Researcher: The target is SO_0299, a UPF0102 protein from Gammaproteobacteria. The site spans one face of a helix and the neighbouring strands and loops, and the binder is a nanobody.

Target sequence: MTLGQQAESLAQSYLEQQGLSFVERNVRYPFGEIDLVMRHKKYWVFVEVKYRSANQFGGAIQALSKAQIGRIRMAASHYLQSHKLDVPCRFDVVAIEDTQIQWLVDAF

Starting nanobody: QLQLVESGGGLVQAGGSMRLSCAASRNFDAFYIGWHRQAPGKQRELVAKIFLGEPSYADSVKGRFTISRDNTKNTVYLQMNSLKVEDTAVYYCAAKGYDDLKLYWGQGTQVTVSS

The predicted pose of the binder on its target:
């Protein structure tokens, strides 16, 4: 299991403990991808997982570029269309650094 | 609840080797495992870690210390070679797993390196 796959597993476990339900991982299109698809009440939550092992006691997680955000939004739009979902959605970020987990609701 | 018990510490001559063990009280799928140490009058510092399966080391111990894990025994090891007086400290293991996302600490084991 790759480092990215383990980080995604951790993010999924964390969000499930916060009350979200898992739908799907690693949705990939030629134009973008989604790390996690989760649900919270009526919301479909598209999650970007970031991780870093640079600092022993914390540090800055790099911000997403406008291009990355655009690709995630396109992937989510296509996901909803292809599954015939007309539902509210949001974009969350889970940032993981060693023992610290930060959940940024509605991050973009 | 998880209990972590360190063992293997003691007195060793400078230049010597020692292996510390950290045994978990049950199966524990940890995404973070760390060895930390605290010398007298100093803050606790990270020495070695396995984070998301990847080991890494503090600069002060790189090349001398090796962290490893035996999943069949729920045990983590710290192999310490070429020990220096400066390595004298209480060594603690810490772990955080997927299940409850709590950080657990052991009670520590003393390592004393004499010149």
């Amino acid at each position: 299991m790759t480092l990215g796959q383990q980080a995604e597993s951790l993010a999924q476990s964390y969000l499930e403990q916060q009350g979200l339900s898992f739908v799907e991982r690693n949705v990939r299109y030629p134009f973008g991808e989604i790390d996690l698809v989760m649900r919270h009440k009526k919301y479909w939550v598209f999650v970007e997982v970031k991780y870093r092992s640079a600092n022993q006691f914390g540090g800055a997680i790099q911000a997403l570029s406008k291009a990355q955000i655009g690709r995630i939004r396109m992937a989510a739009s296509h996901y909803l269309q292809s599954h015939k979902l007309d539902v509210p959605c949001r974009f969350d970020v889970v940032a993981i650094e060693d023992t610290q987990i930060q959940w940024l609701v509605d991050a973009f | 609840q998880l209990q972590l018990v360190e063992s293997g510490g003691g007195l060793v001559q400078a230049g010597g080797s020692m292996r510390l063990s950290c045994a978990a009280s049950r199966n524990f799928d940890a995404f973070y495992i760390g060895w930390h140490r605290q010398a007298p009058g100093k803050q606790r510092e990270l020495v070695a870690k396995i984070f998301l399966g990847e080991p890494s080391y503090a600069d002060s111990v790189k090349g001398r210390f090796t962290i490893s894990r035996d999943n069949t025994k729920n045990t983590v090891y710290l192999q310490m070679n070429s020990l220096k007086v400066e390595d004298t400290a209480v060594y603690y293991c810490a772990a955080k797993g997927y299940d409850d996302l709590k950080l657990y600490w052991g009670q520590g084991t003393q390592v004393t390196v004499s010149s």

Modeller: Every structure and binding effect here is computed, and none is measured. Nanobody numbering is sequential and follows no antibody scheme.

Researcher: Binder Phe31 and Tyr98 touch target Leu10, and Tyr98 makes a backbone hydrogen bond to target Gln17, which Asp100 grazes. Phe51 rests on target Ser53, Ile96, Glu97 and Asp98. What does F31M/F51Y/Y98I/D100S do?

Modeller: Predicted binding is much weaker, with no reliable pose. Losing two aromatic rings around target Leu10 may matter, but the four changes cannot be separated.

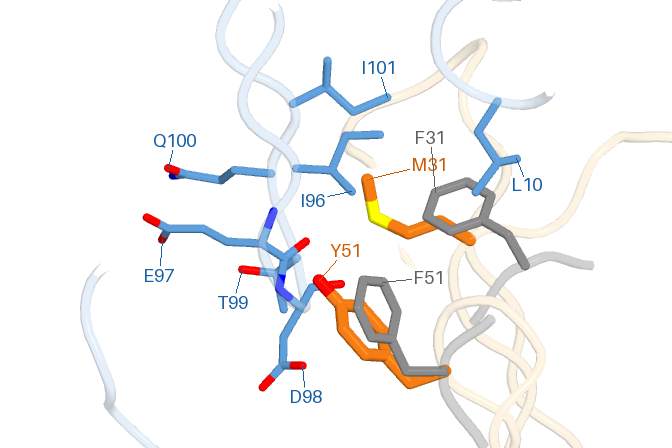
F51Y and F31M near target Leu10, Ile96 and Asp98, with old side chains gray, new ones orange and target residues blue. Dashes in these pictures mark polar contacts in a single prediction; some don't hold up in repeat predictions, and the text doesn't count them.

Researcher: Binder Leu52 in CDR2 lies against target Gln6, Ala7 and Tyr51, with a backbone hydrogen bond to Gln6. What about L52D?

Modeller: Computed binding goes down sharply, and the binder's placement becomes uncertain. Burying a carboxylate against this largely nonpolar patch probably costs too much hydration.

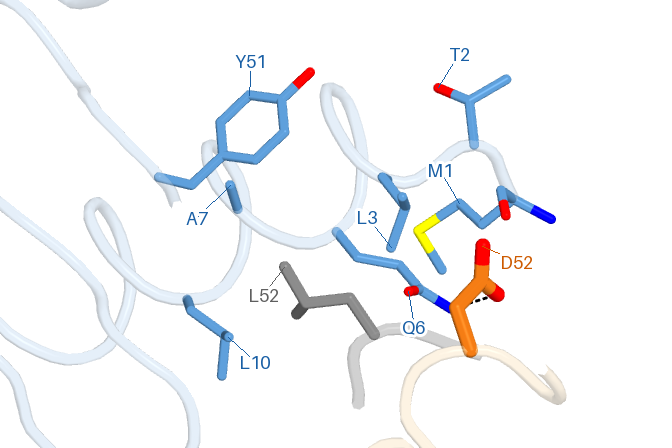
L52D beside target Leu3, Gln6, Ala7 and Tyr51.

Researcher: D29N/F31P/Y32F/D100N alters binder Phe31, on target Leu10, and Tyr32, on target Asp98 and Thr99. Asp29 has no lasting contact, and Asp100 only brushes target Gln17.

Modeller: That is predicted to be very damaging, and no dependable complex emerges. Proline removes an aromatic surface and may distort CDR1, though it is not tested alone.

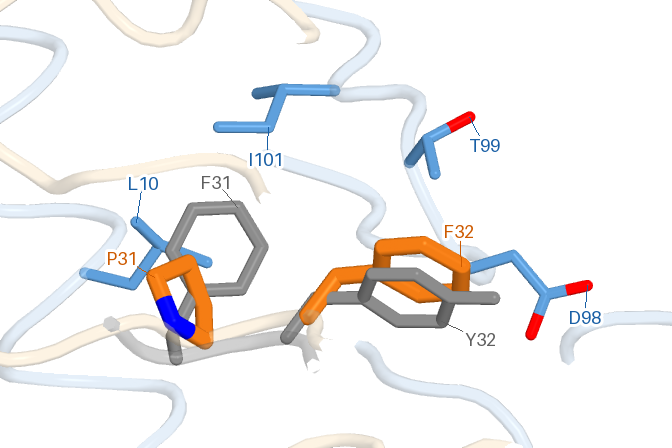
F31P and Y32F with target Leu10, Asp98 and Thr99.

Researcher: And F31P/Y32F/L101G? It repeats those two CDR1 changes and replaces binder Leu101, which meets target Tyr14 and Gln17.

Modeller: Predicted binding is again far weaker, without a settled pose. Glycine strips away a side chain facing the helix, plausibly compounding any disturbance in CDR1.

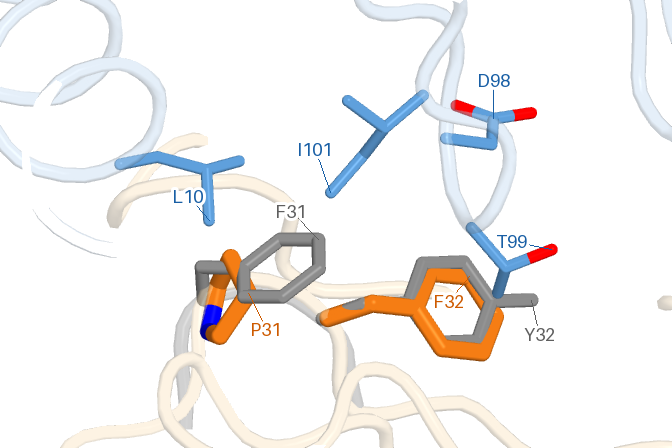
F31P and Y32F overlaid on the starting pose, near target Leu10, Asp98 and Thr99.

Researcher: In L52F/K96V/L101F/L103A, binder Leu52 and Leu101 start on the helix, near target Ala7 and Tyr14 respectively. Lys96 touches target Thr99 and hydrogen-bonds to its backbone, while Leu103 skims it.

Modeller: Computed binding goes up, and this mutant becomes the current lead. Phe52 covers target Leu3, Gln6, Ala7 and Leu10, while Phe101 spans target Leu10, Ser13, Tyr14, Gln17 and Ile101. Val96 still touches target Thr99 and Ala103 grazes it, but the hydrogen bonds from positions 52 and 96 are gone.

Elsewhere, binder Phe31 gains target Ile101, and Phe51 trades target Glu97 and Asp98 for Leu3. Lys49 swaps packing against target Asp98 for a hydrogen bond to the target Gln56 backbone. Broader nonpolar coverage of the helix may outweigh the losses.

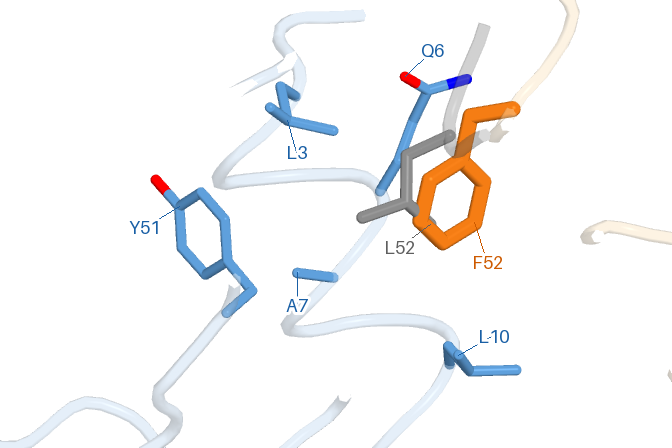
L52F among target Leu3, Gln6, Ala7, Leu10 and Tyr51.

Researcher: Binder Phe31 now touches target Leu10 and Ile101, while Asp100 and Ala103 hardly reach target Gln17 and Thr99. How does F31P/D100N/A103M fare?

Modeller: It is predicted to be highly deleterious, leaving no trustworthy pose. All three mutants containing Pro31 fare badly, which casts suspicion on proline without isolating it.

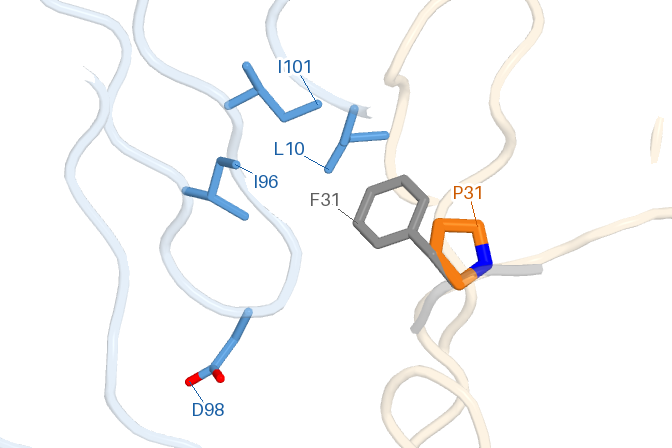
F31P overlaid on the current lead's pose, near target Leu10 and Ile101.

Researcher: Consider Y32F/S56D/D99P/F101L. Binder Tyr32 contacts target Asp98 and Thr99, Ser56 meets target Phe57, Asp99 makes a backbone hydrogen bond to target Gln17, and Phe101 lies along the helix.

Modeller: Computed binding goes far down, and the new contacts cannot be assigned. Proline could disrupt the backbone bond, leucine offers less surface, and aspartate may sit poorly against an aromatic ring.

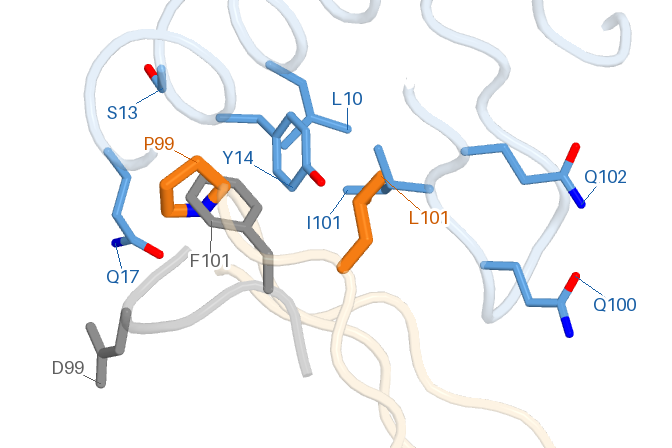
F101L and D99P overlaid on the current lead's pose, by target Leu10, Tyr14 and Gln17.

Researcher: Binder Gly97 in CDR3 has no persistent contact with the target. What happens with G97L?

Modeller: The change is predicted to be beneficial and joins the current lead. Leu97 makes no persistent contact either, so contacts don't explain the gain. It might restrict the loop's flexibility.

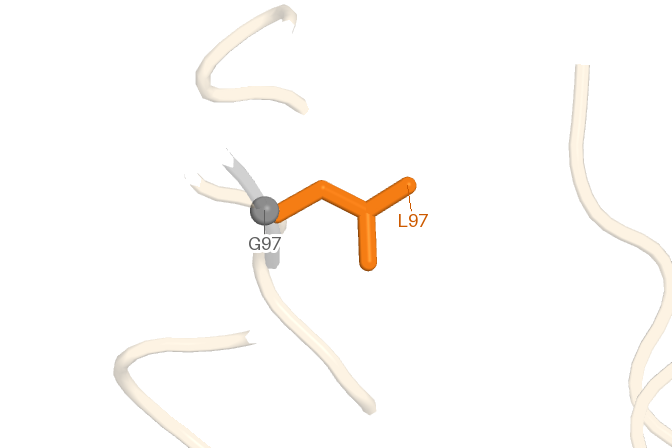
G97L, with no target residue close enough to be drawn.

Researcher: What about F52T, replacing the binder ring over target Leu3, Gln6, Ala7 and Leu10?

Modeller: Predicted binding is much weaker, with no convincing placement. Threonine is probably too short and polar to cover this patch, in keeping with the aspartate result.

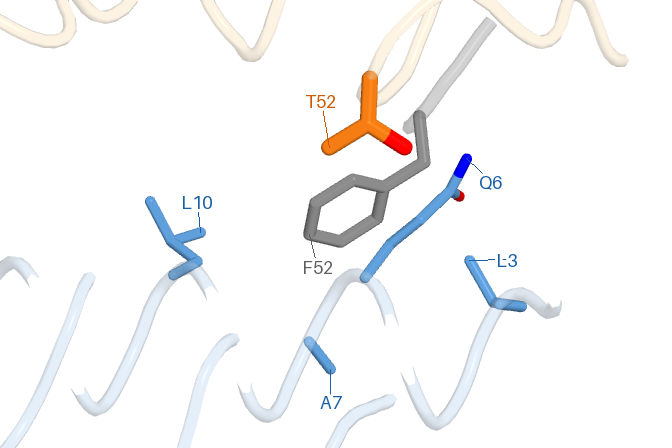
F52T facing target Leu3, Gln6, Ala7 and Leu10.

Researcher: And F101L alone? Binder Phe101 reaches target Leu10, Ser13, Tyr14, Gln17 and Ile101.

Modeller: That single change is predicted to be very harmful. Leucine keeps target Leu10, Tyr14 and Ile101 but loses Ser13 and Gln17. Being hydrophobic seems insufficient here: the broad ring apparently bridges successive helix turns and the adjacent strand more fully.

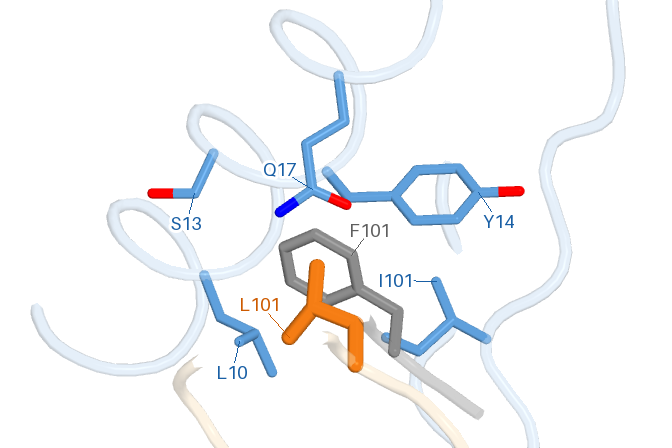
F101L against target Leu10, Ser13, Tyr14, Gln17 and Ile101.

Researcher: F52L/F101L/A103L restores three starting leucines, replacing those two rings on the helix and binder Ala103 at the edge of target Thr99.

Modeller: Computed binding goes down steeply. Both Leu52 and Leu101 miss target Leu10, and Leu101 also misses target Ser13, although Leu52 regains target Tyr51. Leu103 stays marginal. Binder Lys49 and Phe51 pack against target Asp98 again, giving up target Gln56 and Leu3. Since F101L alone is so costly, the other two changes need not be responsible.

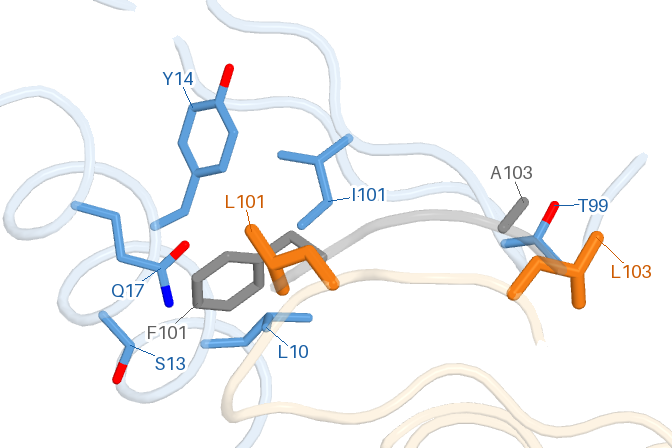
F101L and A103L near target Tyr14, Gln17, Thr99 and Ile101.

Researcher: Binder Phe51 sits on target Leu3 and Ile96, Phe52 covers the start of the helix, and Ala103 skims target Thr99. What of F51L/F52L/A103N?

Modeller: Predicted binding is far weaker, and the pose is unresolved. Shrinking two adjacent rings may leave CDR2 underpacked, though Asn103 could contribute.

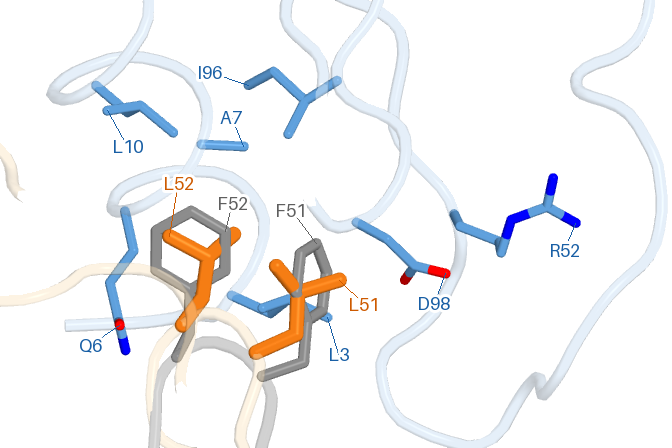
F52L and F51L with target Leu3, Gln6, Ala7 and Ile96.

Researcher: Y32L/F51M/S56T changes binder Tyr32, on target Asp98 and Thr99, and Phe51, on target Leu3 and Ile96. Ser56 touches target Phe57 and hydrogen-bonds to the target Ala54 backbone.

Modeller: The combination is predicted to be damaging. Leu32 keeps only target Asp98, and Met51 scarcely reaches target Ile96. Thr56 contacts target Ala54 and Phe57 without the hydrogen bond, while binder Leu46 picks up target Asp98. The lost aromatic packing and polar bond probably outweigh the additions.

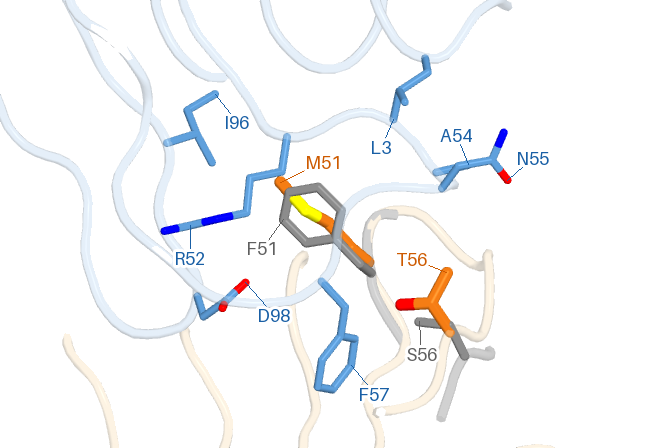
F51M and S56T near target Leu3, Ala54, Phe57 and Ile96.

Researcher: How about F31Y/F52L/D99S? Binder Phe31 touches target Leu10 and Ile101, Phe52 covers target Leu3, Gln6, Ala7 and Leu10, and Asp99 has its backbone bond to target Gln17.

Modeller: Predicted binding is stronger, so all three changes enter the current lead. Tyr31 keeps both partners, Leu52 loses only target Leu10, and Ser99 preserves the backbone bond. Binder Phe51 gains target Tyr51, while Lys49 loses its bond to target Gln56. These contacts don't clearly explain the gain, but they suggest that position 52 can do without a ring and position 99 without a charge.

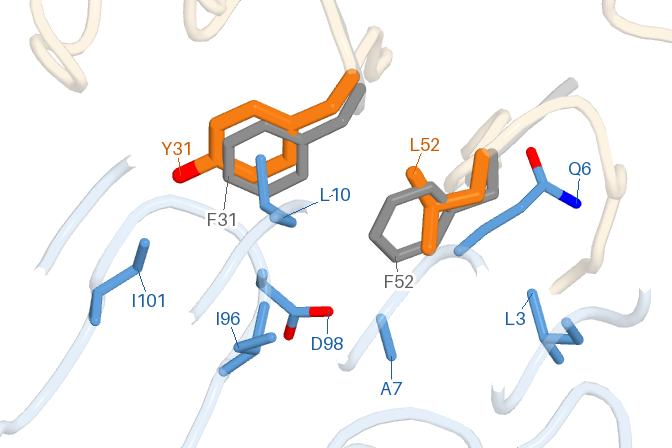
F52L and F31Y beside target Leu3, Gln6, Ala7, Leu10 and Ile101.

Researcher: Binder Ser56 rests against target Phe57. What does S56I do?

Modeller: Computed binding goes down, even though Ile56 touches both target Ala54 and Phe57. Extra contact is not automatically useful. A bulky, branched side chain may fit this loop less comfortably than a small polar one.

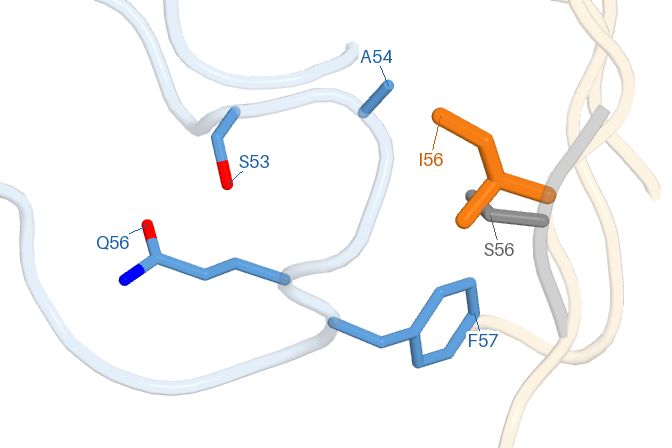
S56I next to target Ala54 and Phe57.

Researcher: Y32H/F51I/F101R replaces three binder aromatics: Tyr32 on target Asp98 and Thr99, Phe51 on target Tyr51 and Ile96, and Phe101 on the helix and target Ile101.

Modeller: It is predicted to be strongly deleterious, with no credible arrangement of the pair. Arginine brings charge to a mostly hydrophobic patch, a plausible cause, although the other changes may also cost packing.

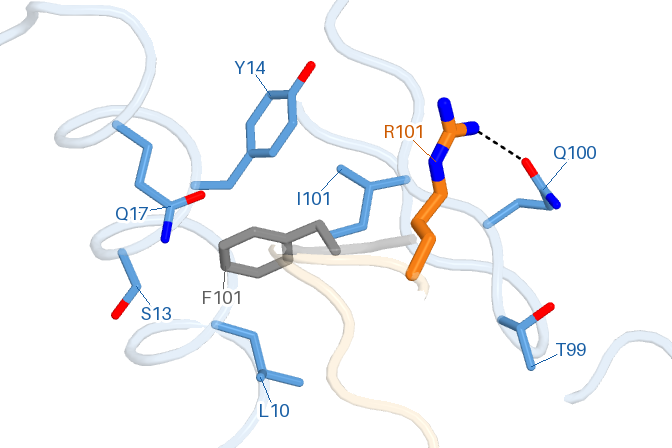
F101R among target Leu10, Ser13, Tyr14, Gln17 and Ile101.

Researcher: Binder Asp100 makes only glancing contact with target Gln17. What follows from D100Y?

Modeller: Predicted binding is much weaker. Tyr100 finds no stable partner. Binder Phe101 loses target Ser13 and Phe51 loses target Tyr51, though Ala103 settles against target Thr99. The effect looks indirect, perhaps through an altered CDR3 shape.

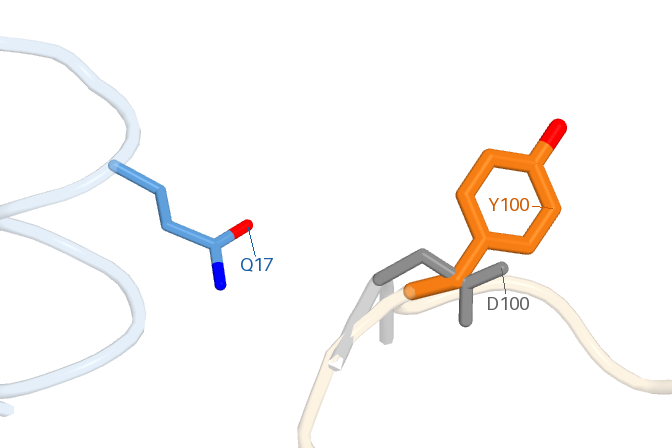
D100Y near target Gln17.

Researcher: Which design comes out best overall?

Modeller: The current lead, carrying F31Y/K96V/G97L/D99S/L101F/L103A, with position 52 back at leucine. Its predicted binding is far stronger than the starting nanobody's, and confidence in its modelled interface is moderate.

Final sequence: QLQLVESGGGLVQAGGSMRLSCAASRNFDAYYIGWHRQAPGKQRELVAKIFLGEPSYADSVKGRFTISRDNTKNTVYLQMNSLKVEDTAVYYCAAVLYSDFKAYWGQGTQVTVSS

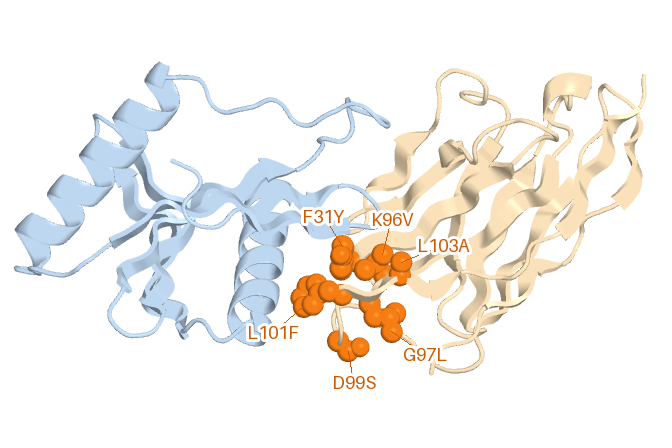
The whole final complex, with the target pale blue, the binder pale orange and side chains that differ from the start as orange spheres.

Researcher: What does this target want from a binder?

Modeller: The predictions favor broad nonpolar coverage of the helix and nearby strands. The clearest preference is phenylalanine at binder position 101, spanning target Leu10 to Gln17 and reaching Ile101. Position 52 suits leucine or phenylalanine against target Leu3, Gln6 and Ala7, and position 31 suits tyrosine or phenylalanine over target Leu10 and Ile101.

They also favor keeping binder Phe51 on target Tyr51 and Ile96, Tyr32 on target Asp98 and Thr99, and Tyr98 on target Leu10, although these, like position 31, change only in combinations. Around that core, the preferred design has a small Ser56 against target Phe57, a salt bridge from Lys49 to target Asp98, and a backbone hydrogen bond from Ser99 to target Gln17. Binder Leu97 and Asp100 appear to matter despite little or no direct contact.

The predictions argue against short polar or acidic side chains at binder position 52, leucine at 101, isoleucine at 56 and tyrosine at 100. Less directly, they also disfavor proline at 31 or 99 and glycine or arginine at 101.